The target is nicotinamide-nucleotide adenylyltransferase from Ignicoccus hospitalis.

Target sequence: MRALFPGRFQPFHKGHLAVVKWSLERVDELVIVVGSAQESHTLQNPMTAGERVLAIRRALEDEGIDLRKVYIIPVPDILMNSAWVAHVRTYVPPFEAVVTRNPLVKVLFEEAGYEVLEPPPFGREKYVATNIRALMALGDPKWEEMVPRAVAEIIKELGIIRRMRELSKRD

Starting nanobody, numbered sequentially along the chain: EVQLVESGGGQVETGGSLRLSCQASGSVSSILREAWFRQRPGKEREFVATINLVEGEITYGSSVKGRFTISRDNAKSTVYLQMNSLKPEDTAVYYCYALERGGKSWGQGTQVTVSS

Backbone model:
Amino acid sequence: MRALFPGRFQPFHKGHLAVVKWSLERVDELVIVVGSAQESHTLQNPMTAGERVLAIRRALEDEGIDLRKVYIIPVPDILMNSAWVAHVRTYVPPFEAVVTRNPLVKVLFEEAGYEVLEPPPFGREKYVATNIRALMALGDPKWEEMVPRAVAEIIKELGIIRRMRELSKRD
Amino acid sequence: EVQLVESGGGQVETGGSLRLSCQASGSVSSILREAWFRQRPGKEREFVATINLVEGEITYGSSVKGRFTISRDNAKSTVYLQMNSLKPEDTAVYYCYALERGGKSWGQGTQVTVSS
């Protein structure tokens, strides 16, 4: 059984990692869909899709996750919600389920005949991502506590903090 | 809602074949996906095969791929599982499953026993 796990992963954080582990207890393979793959170099979307793929891969390696069970696939947005499932299907291998708590994603995939696996809430995931980016933009190192160690290392190595600080100079 | 009734279970020798049927009744037009699951002795329920009625896709669990075939007779609202090259490891209770627009339905299961 193969499931999709869609998200922006800006950045991949400890809540996302918990969902990956939870999902792999329930399915044989997981496709991590890196959404909004066309977005980068903004305060809301600081990292490119390739930078996000690298960070996710390093986090999963560091956690000892069998990478033979995981795909990491960037997918750009499209304008029409009603075409979104067909659009995603172009990029990913055949699948049976989607892992999500997002109501729009749930409705779109259910209507297309896919199973929805709804993970437990891992705290305030949406607020965590927003708070992580806010701390990164301020240069406050507390953001490092909210992401896997490997993700923090990649973010620092790639100069993402400096990128965000430069972008914030344009009020 | 939808009721699901499995049939065609029984005993068969290793290397034999068996065909399971699952007839749906009730609000059958609400069905979006049908599947077969099985529960082997001492194991958790596992995915066997599925047909997505919206997208038309068919997928199989890795342990049965190439040996089992799912199909559907839409006029009869019946899904089939053709099981070929049966092994003792295929001994299980086989459950029919339907994903509906408003919920999920399970059959009561049918026993398949593969003797050596």

Every structure and binding outcome here is a computational prediction, not a measurement.

Step 1 makes two swaps in the nanobody, V54K and Y97A. By the model, the variant is far less likely to bind than the starting design, and it has no reliable pose. V54, in CDR2, rested against the target's A112, while Y97, in CDR3, hydrogen-bonded to the target's E115. Lysine may be a poor partner for a small nonpolar residue, and alanine cannot make that bond, so either could be responsible.

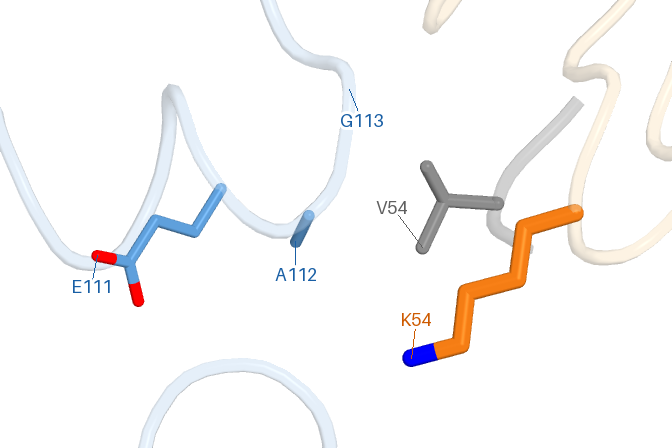
V54K overlaid on the earlier pose near target E111, A112 and G113, with the old side chain gray, the new one orange and target residues blue. Throughout, dashed lines are the polar contacts of just the one model drawn; the text follows the consensus of the predictions, so the two can differ.

Step 2 tries R101I in CDR3, and the predicted chance of binding falls steeply. The arginine only grazed the target's E111, yet without it the model cannot place the nanobody with confidence. Losing a positive charge near a glutamate may matter, but so faint a contact does not explain the result.

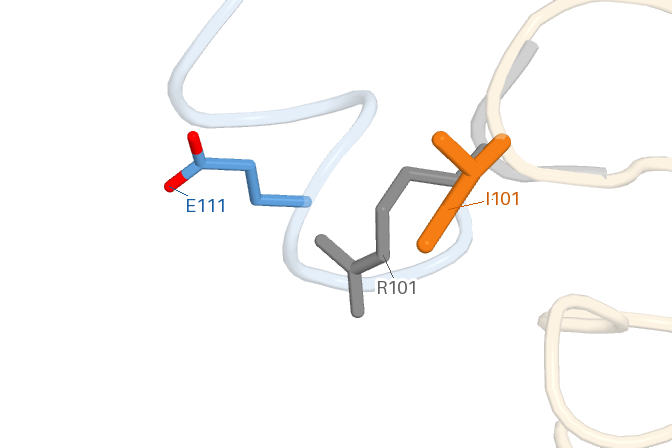
R101I overlaid on the earlier pose, beside target E111.

Step 3 is V54I, which the model finds less likely to bind. Isoleucine packs against the target's A112 just as valine did, so the contacts show no obvious loss. Its extra carbon may simply fit less comfortably against this helical residue. The starting design remains the current lead.

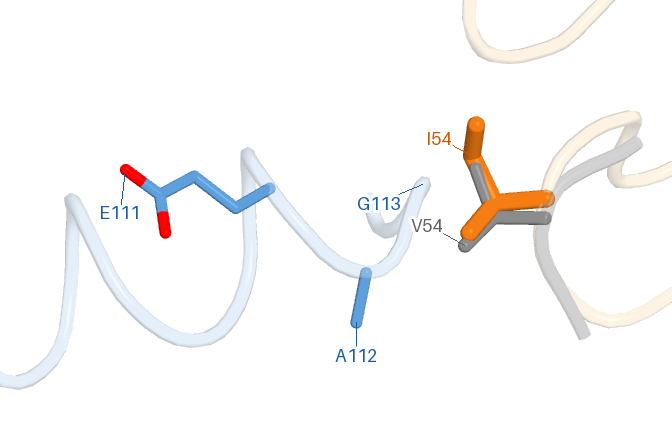
V54I beside target E111, A112 and G113.

Step 4 swaps L32K in CDR1. The model rates this more likely to bind, and it becomes the current lead. Leucine only brushed the target's E110 and G113, whereas lysine packs against E111 and G113. A long, positive side chain plausibly suits this acidic stretch, though it forms no salt bridge. The gain comes even as the binder's E57 loses its salt bridge to the target's R89.

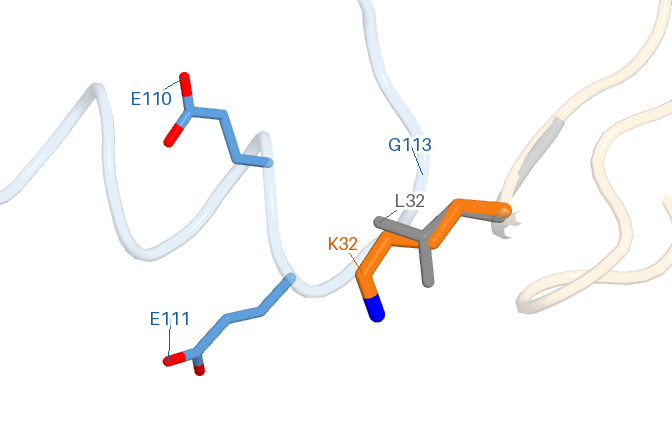
L32K with target E110, E111 and G113.

Step 5 combines V54L, E55T, E57S and L99F. Binding becomes much less likely by the model, with no dependable pose. In the lead, E55 forms a salt bridge with the target's R89 and packs against A112 and Y114, and E57 hydrogen-bonds to Y114. Both charges go, while larger side chains replace those touching the target's A112 and E115. The effects cannot be separated.

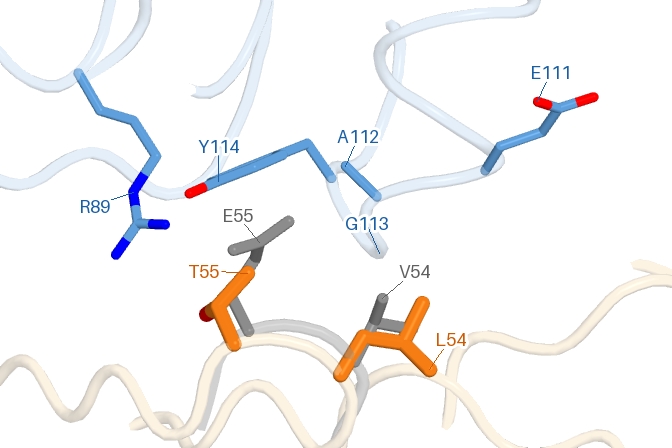
E55T and V54L near target R89, A112 and Y114.

Step 6 pairs R33S with V54I, leaving the design far less likely to bind in the prediction. The binder's R33 hydrogen-bonded to the backbone of the target's G113, and the variant has no trustworthy pose to compare. V54I already hurt on its own, but this step cannot say how much the serine adds.

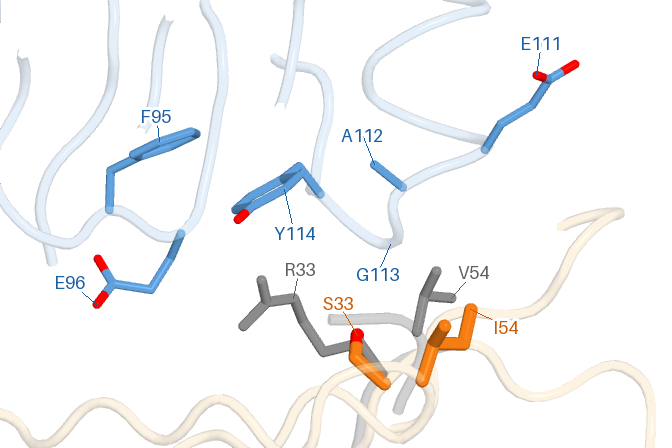
V54I and R33S overlaid on the earlier pose, near target E96, A112 and G113.

Step 7 brings K32L, V54P, E57S and L99F. The model judges it much less likely to bind and settles on no pose. Restoring leucine undoes the gain of step 4, and proline may distort CDR2 where it meets the target's A112. The side chains touching the target's Y114 and E115 change too, so no single cause stands out.

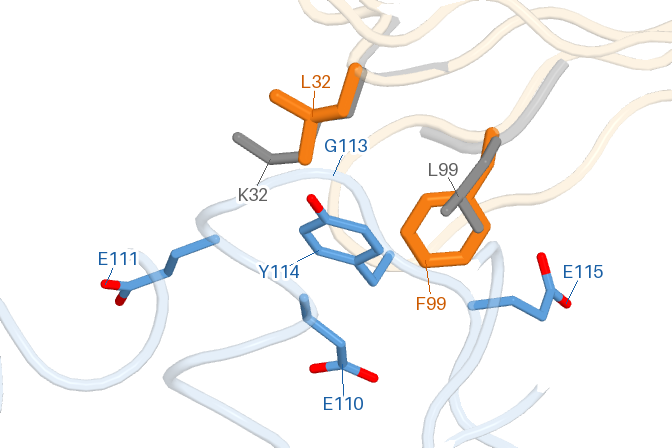
L99F and K32L overlaid on the earlier pose, near target E111, G113 and E115.

Step 8 introduces N52A, E57D, Y97E and K104R, and the modelled odds of binding drop sharply. No convincing pose remains. The binder's N52 hydrogen-bonded to the backbone of the target's A112 and G113, which alanine's side chain cannot do. Y97E also puts a negative charge near the target's E115, where repulsion is plausible. The other two swaps keep their charges but alter their reach.

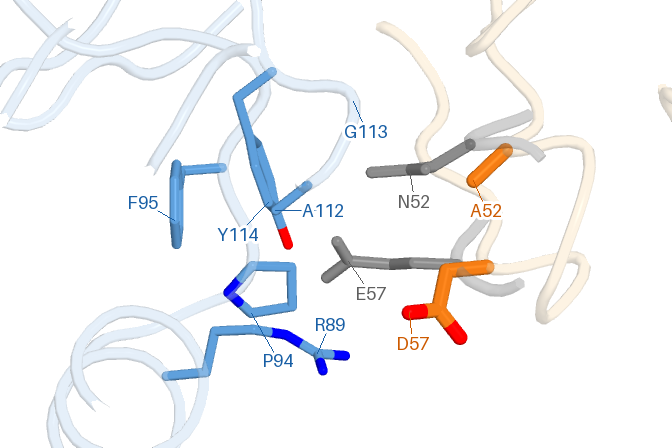
E57D and N52A overlaid on the earlier pose, near target R89, A112, G113 and Y114.

With E55L, T59D, Y97F and L99D, step 9 is far less likely to bind by the model, and its placement is uncertain. The binder's T59 hydrogen-bonded to the target's E96 and L99 packed against E115, so each new aspartate risks facing a like charge. Phenylalanine lacks the hydroxyl that bonded to E115, and leucine cannot keep the salt bridge to the target's R89.

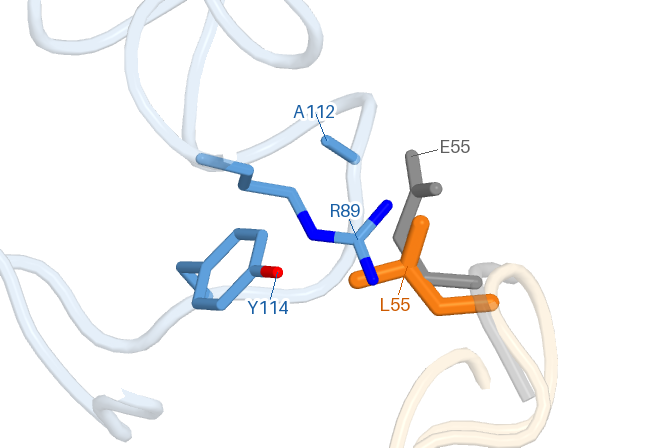
E55L overlaid on the earlier pose, near target R89, A112 and Y114.

Step 10 tests V54Q and Y97W. Predicted binding is much less likely, again without a firm pose. Glutamine brings a longer, polar side chain to the target's A112, and tryptophan replaces the hydroxyl at E115 with a bulkier ring system. Either might disrupt the fit.

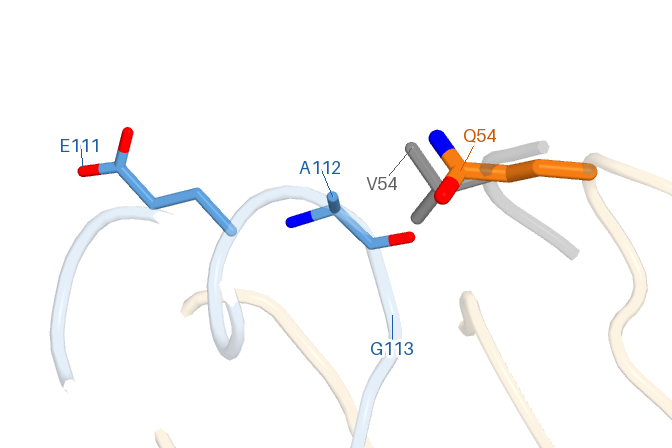
V54Q near target E111, A112 and G113.

Step 11 changes only R33H, and the model finds the result far less likely to bind. With no reliable pose, the hydrogen bond to the target's G113 backbone is in doubt. Histidine's rigid, mostly neutral ring may fit poorly where the flexible arginine sat.

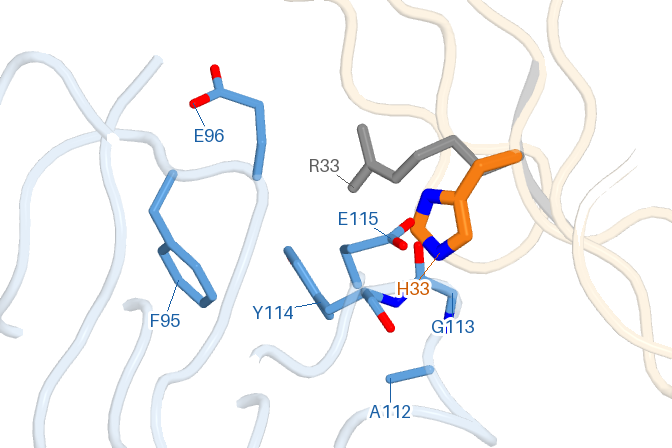
R33H overlaid on the earlier pose, near target E96, G113 and E115.

Step 12 makes E55V and G103I, giving a design more likely to bind by the model and a new current lead. Valine still packs against the target's R89 but gives up the salt bridge and the contacts with A112 and Y114. The binder's E57 now takes that salt bridge and touches the target's P94, while K104 adds packing against E115. One acidic partner may be enough for R89. Position 103 has no steady target contact before or after, but it could shape CDR3, so neither swap gets sole credit.

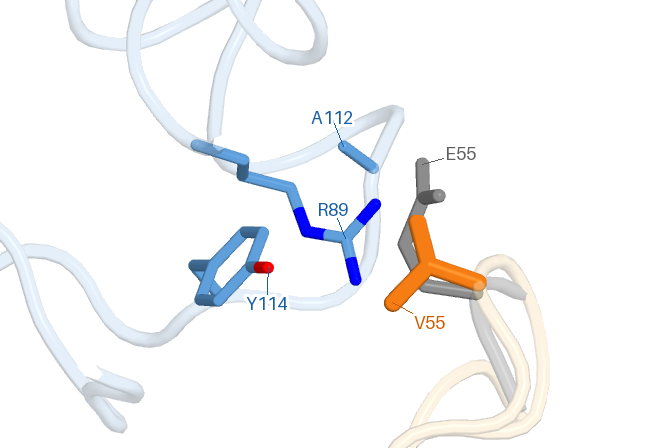
E55V beside target R89, A112 and Y114.

Step 13 applies R33K, N52M, E57I and Y97F. The model's chance of binding plunges, and no clear pose emerges. Methionine cannot reproduce asparagine's bonds to the target backbone, isoleucine removes the remaining acidic partner of the target's R89, and phenylalanine drops the bond to E115. Together these losses obscure any effect of the lysine.

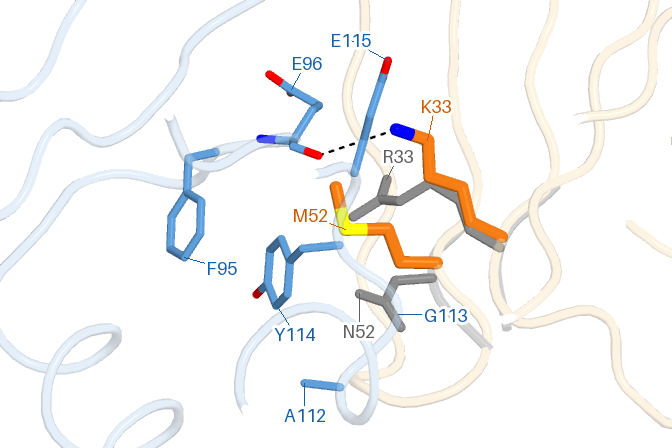
N52M and R33K near target A112, G113 and Y114.

Step 14, E57N with Y97V, comes out far less likely to bind in the model, which cannot position it confidently. Asparagine has no charge to pair with the target's R89, and valine cannot hydrogen-bond to E115. The variant probably loses two polar anchors at once.

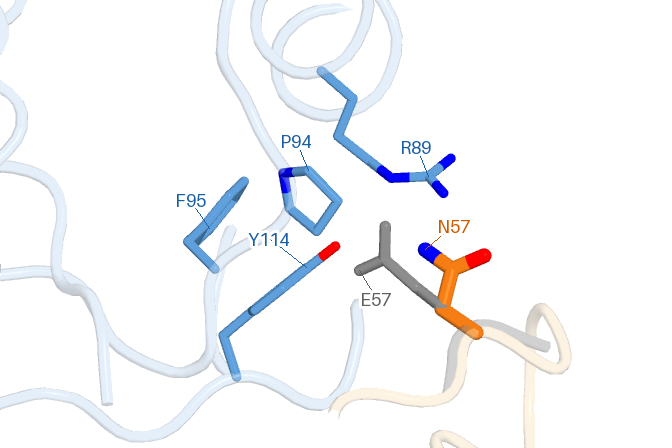
E57N overlaid on the earlier pose, near target R89, P94 and Y114.

Step 15 swaps K32I, R33Y, E57S and L99V. Binding is much less likely by prediction, and the pose is unresolved. CDR1 loses two positive charges near the target's E111 and G113, serine cannot keep the salt bridge to R89, and valine has less reach toward E115. Any of these could contribute.

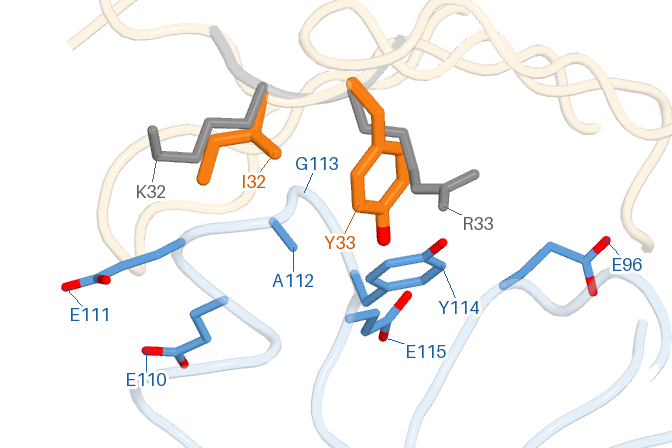
R33Y and K32I overlaid on the earlier pose, near target E111, G113 and E115.

Step 16 is K104N in CDR3, which makes the design less likely to bind by the model. Lysine both packed against the target's E115 and formed a salt bridge with it, but the shorter, neutral asparagine hardly reaches it. The binder's L99 loses its packing there too. Its R33 picks up a salt bridge to E115, apparently without making up the difference.

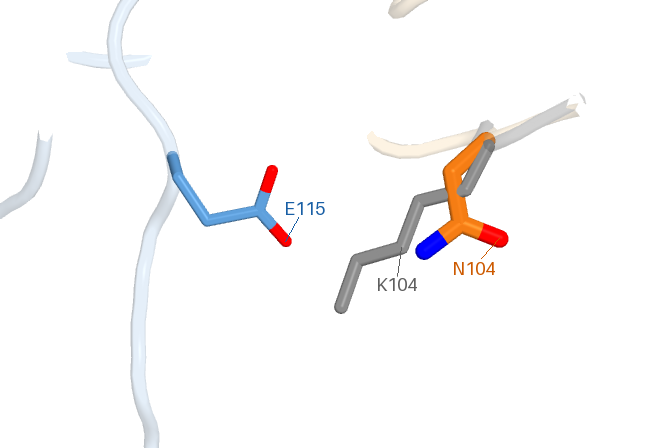
K104N beside target E115.

Step 17 combines R33S, Y97R, E100Q and R101I. The model finds it more likely to bind, and it takes over as the current lead. R97 turns a hydrogen bond with the target's E115 into a salt bridge, and S33 keeps the bond to the G113 backbone. I101 packs against the target's E110 and E111, as arginine did in the previous lead, but gives up a salt bridge to E111. Position 100 has no steady target contact either way. Elsewhere, the binder's T59 gains packing on the target's E96, while K32 loses its packing and E57 leaves P94.

The new charge pair is a plausible source of the gain, but no variant isolates it. R101I fared badly alone in step 2, as did R33S alongside V54I in step 6, so their effects seem to depend on the surrounding sequence.

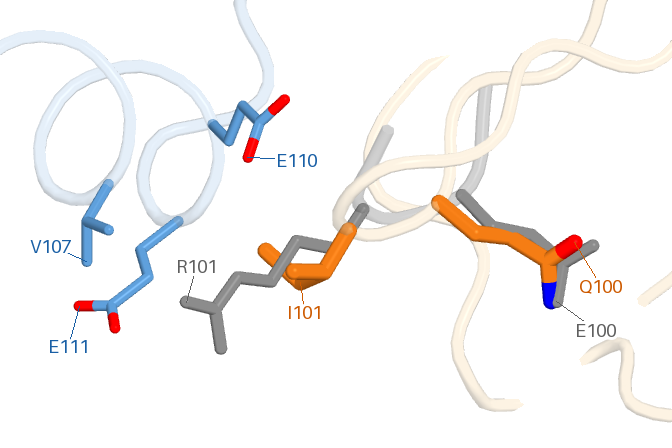
R101I and E100Q near target V107, E110 and E111.

The best design overall is the one from step 17, carrying L32K, R33S, E55V, Y97R, E100Q, R101I and G103I. By the model, it is far more likely to bind than the start, and its interface is predicted with confidence.

Final sequence: EVQLVESGGGQVETGGSLRLSCQASGSVSSIKSEAWFRQRPGKEREFVATINLVVGEITYGSSVKGRFTISRDNAKSTVYLQMNSLKPEDTAVYYCRALQIGIKSWGQGTQVTVSS

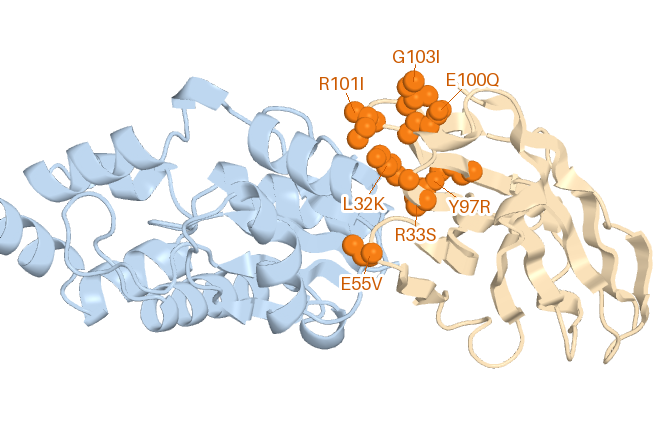
The final complex, with the target pale blue, the binder pale orange and side chains that differ from the start shown as orange spheres.

For this target, the predictions favor positive charge around its E115, supplied by the binder's R97 and K104, with L99 packing alongside. They favor one acidic partner for the target's R89, at binder position 57, with valine acceptable at 55. The target's backbone at A112 and G113 takes hydrogen bonds from the binder's N52 and from position 33, where arginine or serine can serve in the right context. Compact valine suits position 54, against the target's A112. The binder's T59 and framework F47 cover the target's E96, with F47 also touching M1, while I101 lies against E110 and E111. Lysine at binder position 32 helped when introduced, though its packing does not persist.

The predictions argue against enlarging binder position 54, putting histidine at 33 or trading the lysine at 104 for a short neutral residue. More tentatively, since these swaps only came in groups, they discourage removing the side chains of N52 or E57 and placing acidic residues opposite the target's E96 or E115.